The target is a DUF3606 domain-containing protein from Pseudomonadota, possibly one domain of the full protein: MTVANNDGLLRGPADPKRIDIHSPAEMRHWVREFSRPAAKLNEAITAVGPLVADVRDYLRKHSLYGRPR

The starting design is a 94-residue minibinder: SKWKERVKIAKEMMKAGEVLAKSKKKEREKRKNKIKKAIKNEDKEALANEVNEYWLFAAELGEEKISKGASKEVKKAYKELSNLLTLFNKLMLQ

Structure prediction before any mutation:
């Protein structure tokens, strides 16, 4: 799919274990990775912080509410 | 209980996004109309979805402009939009 280059999605984050909500390229990456809309990712980040592992756990718990797509 | 505050922040975000999305008037206005509809309908889920989609649209354009050496005005609007998104999402989680 998107193969890395240094301008794009692969090398943008300073910490690949943290989601940078201020980077739309990062957000589009994680929307695709989690198959959840940006609103749900931001809900998760607001609730549990920006760590990828914590966001994943939050989204898993809340899959019952919605359209996990 | 703070619906009016959520709406106020969403409107401020639309203003900041106008600076970033000057060249994409049709899409910008279409997305603003979706936010306005969510506001009119008092639809919390739609408001969250449309505001975050508006941010993705406007911030991506801002990021492109900043990578090409954008003006102080663009950089300021980009940062303001990001700060407003953080505040908006906090208000929506309540």

The binder meets the target through helices 3 and 4. These cover the target loop formed by Ile21, His22 and Ser23, the helical residues Pro24, Met27 and Arg28, and a helical stretch presenting Ala38, Ala39, Asn42, Thr46 and Ala47. All structures and binding effects described here are computational predictions, not laboratory measurements.

Each step is compared with the baseline, the best design up to that point. Residues belong to the binder unless identified as the target's.

## Step 1: position 87

Leu87, on helix 4 with no steady target contact, is mutated to Lys. The change is predicted to weaken binding. Lys87 also makes no contact, while Ser82 loses target His22 and Leu93 gains target Glu43. Replacing a hydrophobic residue with a charged one may disturb how the helix sits.

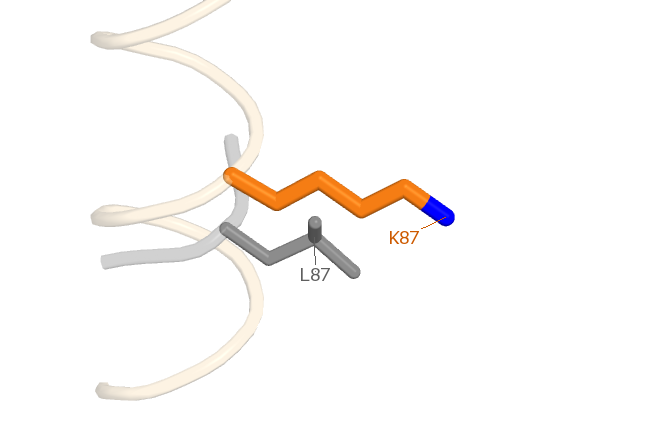
Leu87 to Lys, with the old side chain gray and the new one orange; target residues, blue in close-ups, are too distant to appear. These views use one predicted model apiece and draw its polar contacts as dashes; only those that persist from model to model count as bonds in the text.

## Step 2: position 65

Lys65 to Leu alters a helix 3 residue that has no stable contact with the target. The calculation disfavors it. Leu65 does not engage the target either, and the contacts offer no explanation.

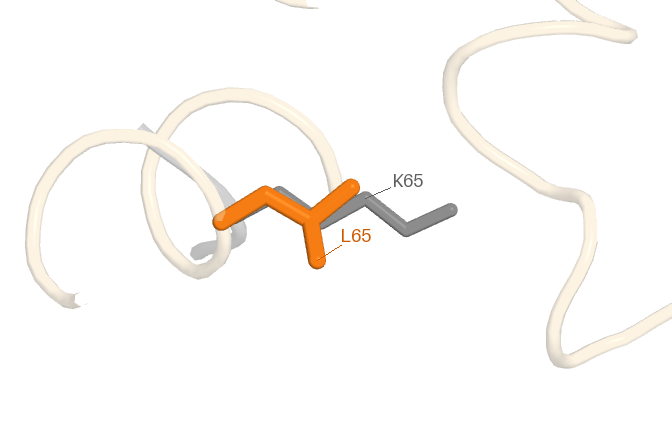
Lys65 to Leu, with no target residue close enough to draw.

## Step 3: position 56

Leu56 on helix 3 rests against target Pro24, Arg28 and Ala38. Mutating it to Met is predicted to be damaging. Met56 retains only Ala38, suggesting that branched leucine fills this surface better than a flexible, unbranched chain.

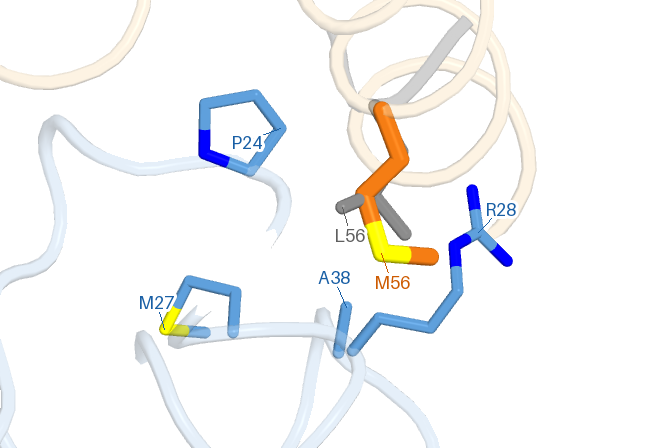
Leu56 to Met, with target Pro24, Met27, Arg28 and Ala38.

## Step 4: positions 28 and 55

Arg28 to Gly, on binder helix 2, is combined with Trp55 to His on helix 3. The binder's Arg28 has no steady target contact, whereas Trp55 spans target Ile21, His22, Ser23, Pro24 and Met27.

The variant is expected to be a stronger binder and becomes the baseline. Gly28 makes no contact, and His55 only grazes target Ile21 and His22. However, Asn52 now lies against target Asn42, Leu56 reaches target Met27, and Asn89 reaches target Thr46. The smaller ring may let the helices settle closer, though neither mutation can be credited alone.

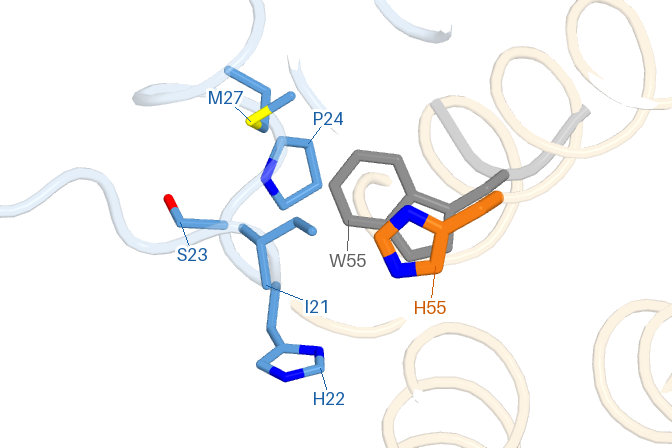
Trp55 to His, with target Ile21, His22, Ser23, Pro24 and Met27.

## Step 5: position 2

Lys2, on helix 1 and without a steady target contact, becomes Leu. This is predicted to be advantageous and is carried forward. Leu2 stays off the target, although Leu56 gains a contact with target Arg28. Any benefit is probably indirect.

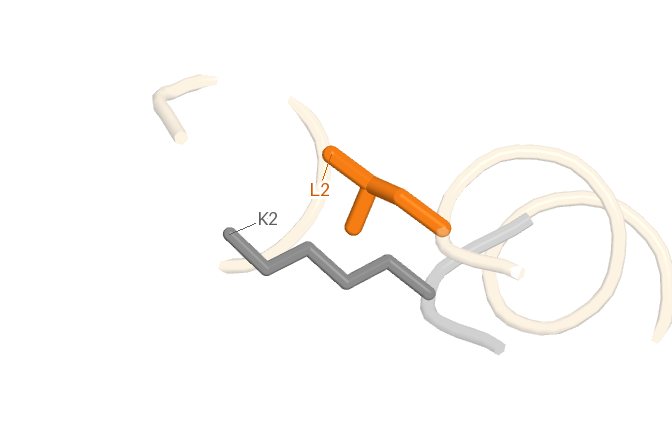
Lys2 to Leu, with no target residue within drawing range.

## Step 6: positions 53 and 55

Glu53 to Trp and His55 to Met are made together on helix 3. In the baseline, Glu53 forms a salt bridge with target Arg28, and His55 brushes target Ile21 and His22. The pair is predicted to be severely damaging, and no reliable binding arrangement emerges. Trading the salt bridge for a bulky ring is a plausible cause, but Met55 may contribute.

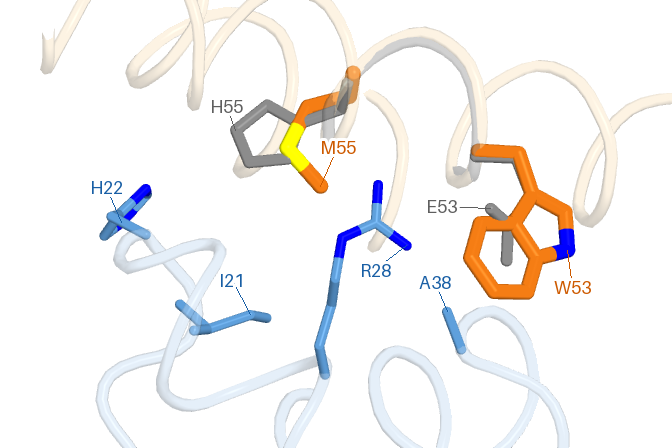
Glu53 to Trp and His55 to Met, laid onto the earlier pose, with target Ile21, His22, Arg28 and Ala38.

## Step 7: position 82

Ser82 on helix 4 sits against target His22. With Ser82 to Thr, the design is expected to be a weaker binder. Thr82 keeps the contact, so the cause is unclear; its branched side chain may suit the helix less well.

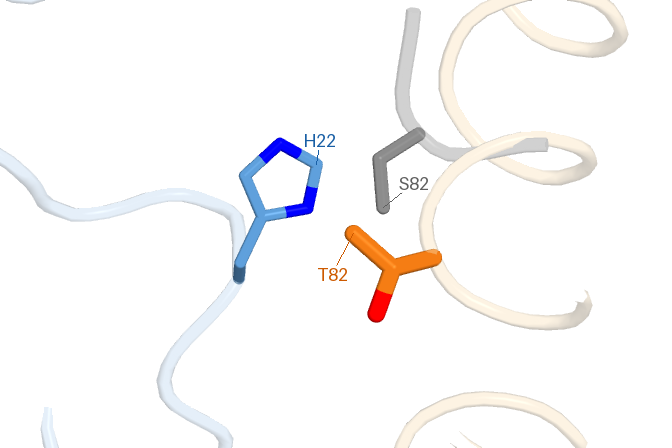
Ser82 to Thr, with target His22.

## Step 8: position 52

Asn52 on helix 3, which contacts target Ala38, Ala39 and Asn42 and hydrogen-bonds to the last, is mutated to Ser. The change is predicted to strengthen binding and enters the baseline.

Ser52 preserves the alanine contacts and the hydrogen bond. Leu85 gains target Ile21, while Asn89 gives up a hydrogen bond to target Asn42. A short side chain with a hydroxyl probably provides the polar interaction while allowing a closer approach to the small alanines.

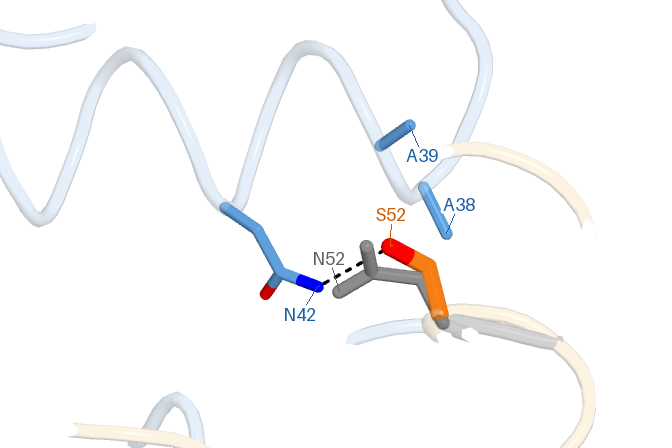
Asn52 to Ser, with target Ala38, Ala39 and Asn42.

## Step 9: position 90

Lys90 to Gly removes a helix 4 side chain that just reaches target Thr46. The mutation is predicted to be tolerated, with no clear gain, and is not retained. Gly90 has the same marginal contact, implying that the lysine contributes little.

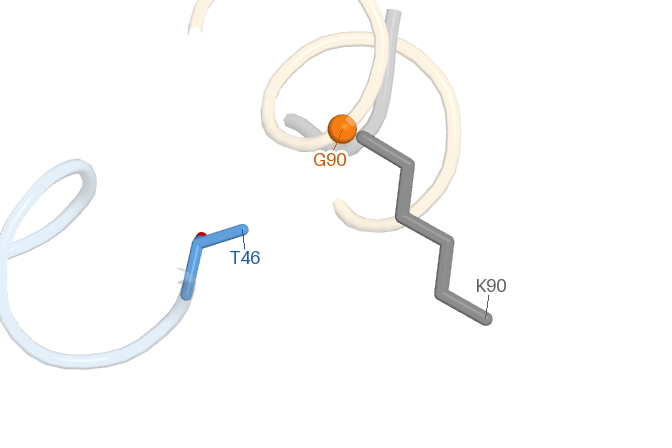
Lys90 to Gly, with target Thr46.

## Step 10: position 55

His55, now resting against target His22, is replaced by Tyr. Predicted binding is essentially unchanged, and the baseline stands. Tyr55 keeps the contact and hydrogen-bonds to the backbone of target His22. Thr86 and the Ser82 backbone also gain hydrogen bonds to that histidine, but Leu85 loses target Ile21. These changes may offset one another.

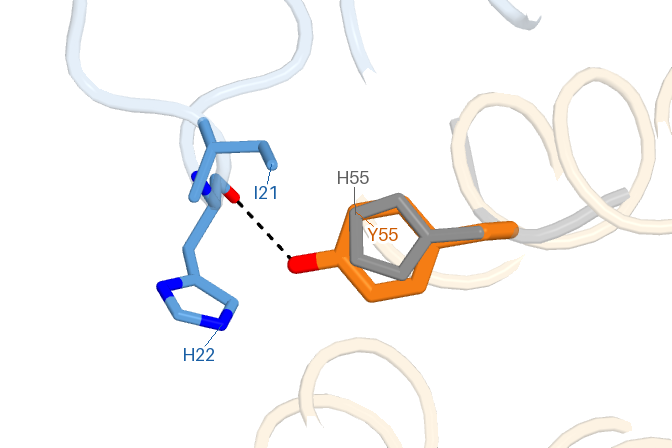
His55 to Tyr, with target Ile21 and His22.

## Step 11: position 85

Leu85 on helix 4 makes a hydrophobic contact with target Ile21. The calculation strongly disfavors Leu85 to Tyr. Tyr85 still meets Ile21 and extends to hydrogen-bond with target Asn42. Thr86 gains a hydrogen bond to target His22, while Ser82 loses its contact there. Despite the added bonds, the larger polar ring may force a poorer fit on helix 4.

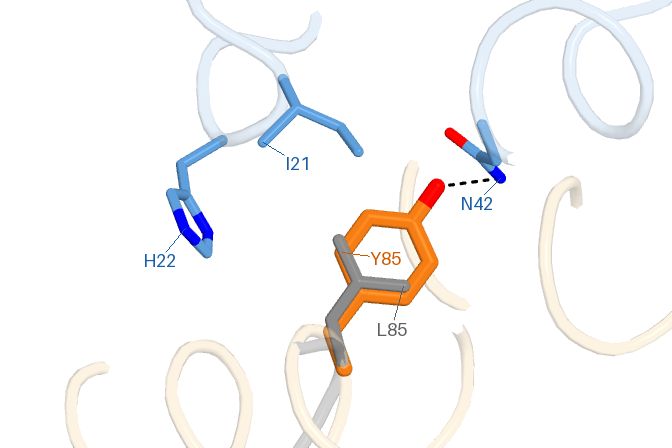
Leu85 to Tyr, with target Ile21, His22 and Asn42.

## Step 12: position 90

Lys90 to Glu reverses the charge at the glancing contact with target Thr46. The mutation is predicted to be neutral and is not adopted. Glu90 remains peripheral, and Leu85 loses target Ile21. As with glycine, side-chain identity appears to matter little here.

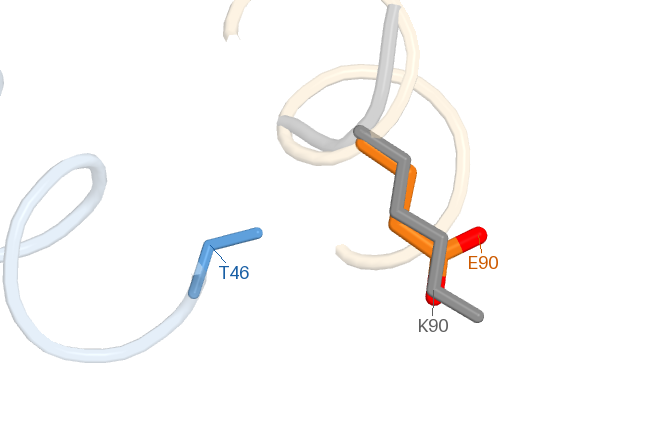
Lys90 to Glu, with target Thr46.

## Step 13: position 89

Asn89 on helix 4 lies against target Asn42 and Thr46. Its mutation to Thr is predicted to weaken binding. Thr89 keeps these partners, but His55 loses target His22 as Leu93 gains target Glu43. Branching near the backbone may shift the binder away from the target loop.

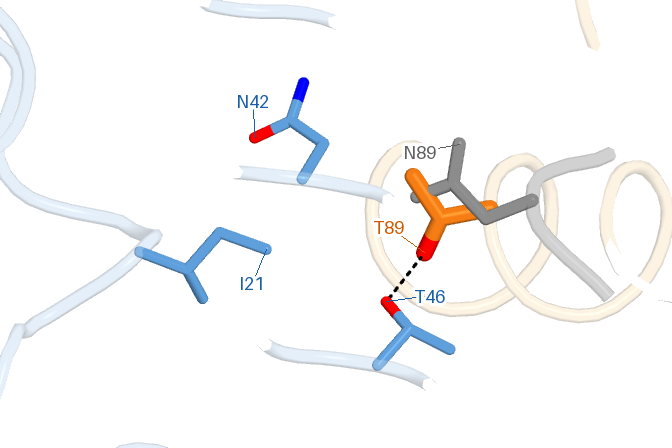
Asn89 to Thr, with target Ile21, Asn42 and Thr46.

## Step 14: positions 53 and 63

Glu53 to Lys accompanies Glu63 to Ser, both on helix 3. At this stage Glu53 lightly touches target Ala38, and Glu63 rests on target Pro24. The combination is disfavored by the calculation. Neither new residue holds a steady contact, and His55 loses target His22. Serine may be too short to reach Pro24, and lysine may be repelled by target Arg28, but the effects cannot be separated.

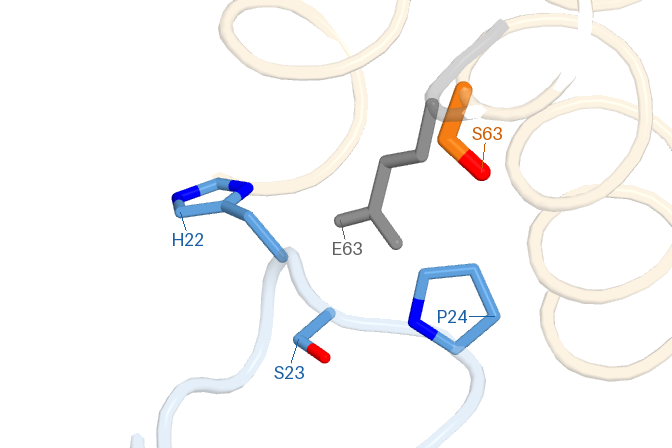
Glu63 to Ser, with target His22, Ser23 and Pro24.

## Step 15: position 56

Leu56 to Ala shortens the side chain covering target Pro24 and Met27. The result is expected to be a weaker binder. Ala56 only skims Pro24, Glu63 loses that proline, and Leu85 loses target Ile21. Together with the methionine variant, this suggests that both the bulk and the shape of leucine matter.

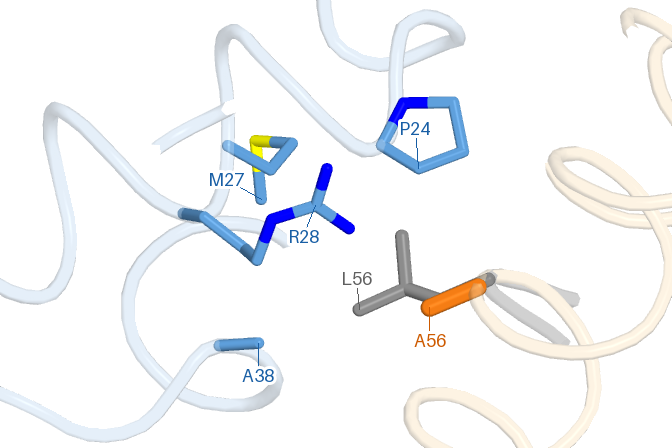
Leu56 to Ala, with target Pro24, Met27, Arg28 and Ala38.

## Step 16: position 55

His55, in contact with target His22, is mutated to Lys. This is predicted to be tolerated without improvement, so histidine stays. Lys55 exchanges the packing contact for a hydrogen bond to the His22 backbone. The target loop seems to accept several side chains with a polar group here.

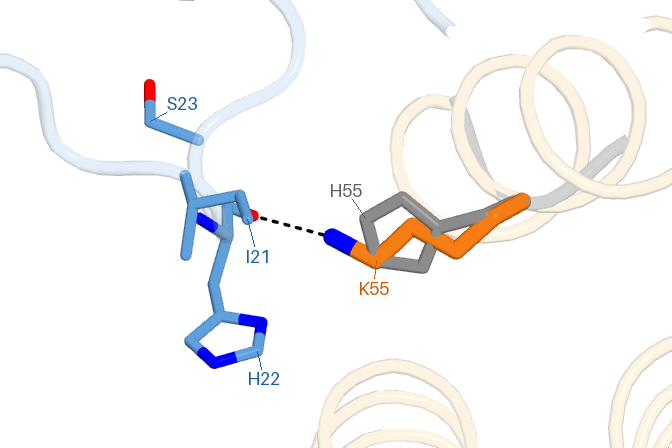
His55 to Lys, with target Ile21, His22 and Ser23.

## Step 17: positions 53 and 56

Glu53 to Thr is paired with Leu56 to Ala. Glu53 grazes target Ala38, while Leu56 covers target Pro24 and Met27. The variant is expected to be a much weaker binder, and its placement on the target is unreliable. Because Leu56 to Ala alone is predicted to cost less, Glu53 probably matters more than its light contact implies, perhaps through attraction to target Arg28.

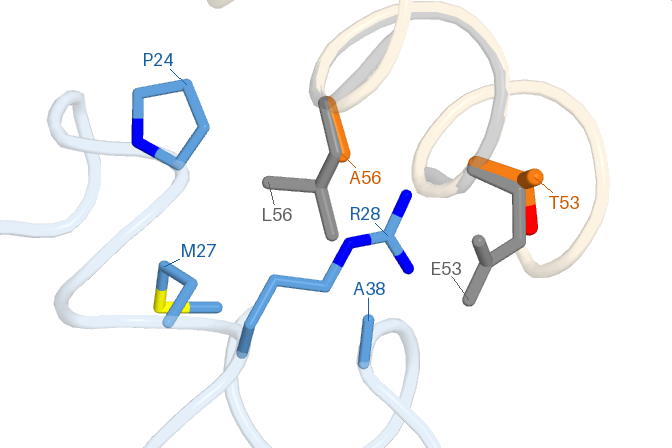
Glu53 to Thr and Leu56 to Ala, laid onto the earlier pose, with target Pro24, Met27, Arg28 and Ala38.

## Step 18: position 49

Asn49, a helix 3 residue in faint contact with target Ala39, becomes Gln. The calculation is indifferent, and the baseline is kept. Gln49 brushes target Pro37 as well as Ala39, apparently too lightly to matter.

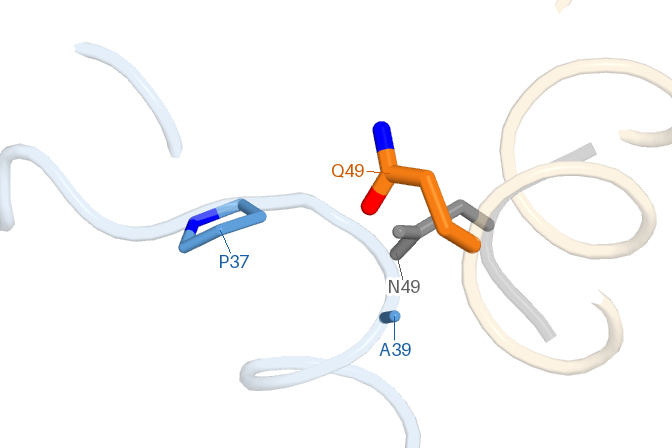
Asn49 to Gln, with target Pro37 and Ala39.

## Step 19: positions 52 and 63

Ser52 to Arg is combined with Glu63 to Asp. Ser52 contacts target Ala38 and Ala39 and hydrogen-bonds to target Asn42; Glu63 meets target Pro24. The pair is predicted to weaken binding greatly, leaving no dependable model of the complex. Arginine may be too large for the space serine occupies, although the shorter Asp63 could share responsibility.

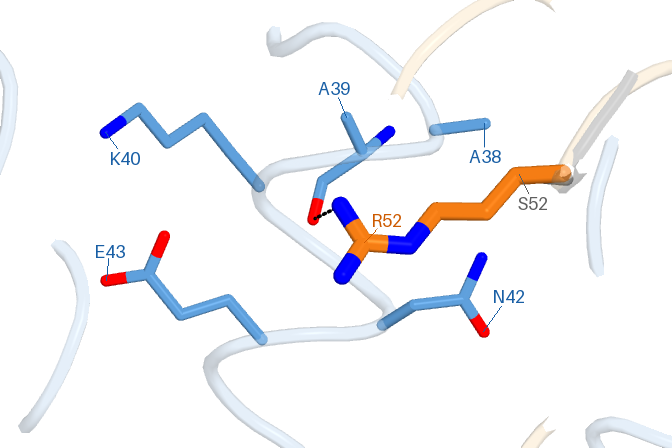
Ser52 to Arg, with target Ala38, Ala39, Lys40, Asn42 and Glu43.

## Final design

The best design is the baseline from step 8, carrying Lys2 to Leu, Arg28 to Gly, Asn52 to Ser and Trp55 to His. It is predicted to bind far better than the starting design, with a confidently modelled interface.

Final sequence: SLWKERVKIAKEMMKAGEVLAKSKKKEGEKRKNKIKKAIKNEDKEALANEVSEYHLFAAELGEEKISKGASKEVKKAYKELSNLLTLFNKLMLQ

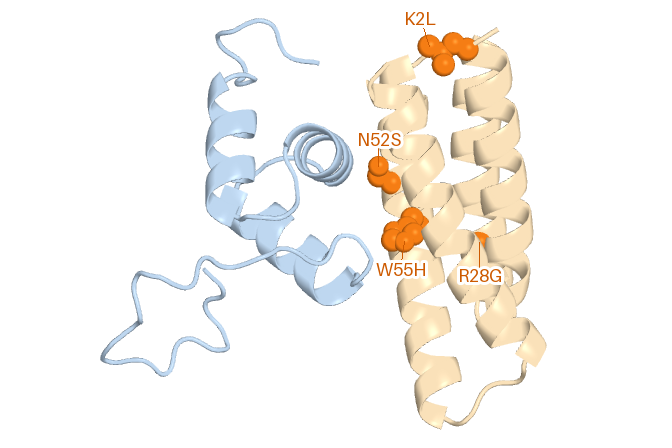
The final complex, with the target pale blue, the binder pale orange and side chains that differ from the start as orange spheres.

## What the target wants

On helix 3, the predictions favor a small hydrogen-bonding residue at 52, facing target Ala38, Ala39 and Asn42, and leucine at 56 over target Pro24 and Met27. Ala59, Glu60 and Glu63 complete the surface around Pro24. Position 55 accepts His, Tyr or Lys beside target His22. Glutamate appears preferable at 53 and 63, although both are changed only in combination with other mutations.

On helix 4, they favor Ser82 against target His22, Leu85 against target Ile21, and Asn89 against target Asn42 and Thr46. Leu93 covers target Thr46 and Ala47, while peripheral positions 49 and 90 tolerate the substitutions tried.

The predictions argue against Met or Ala at 56, Thr at 82 or 89, Tyr at 85 and, less certainly, a large side chain at 52. Residues off the interface also need care, with Leu2, Lys65 and Leu87 preferred to the alternatives tried. Overall, the calculation appears to favor a close fit of modestly sized side chains over added bulk or extra hydrogen bonds.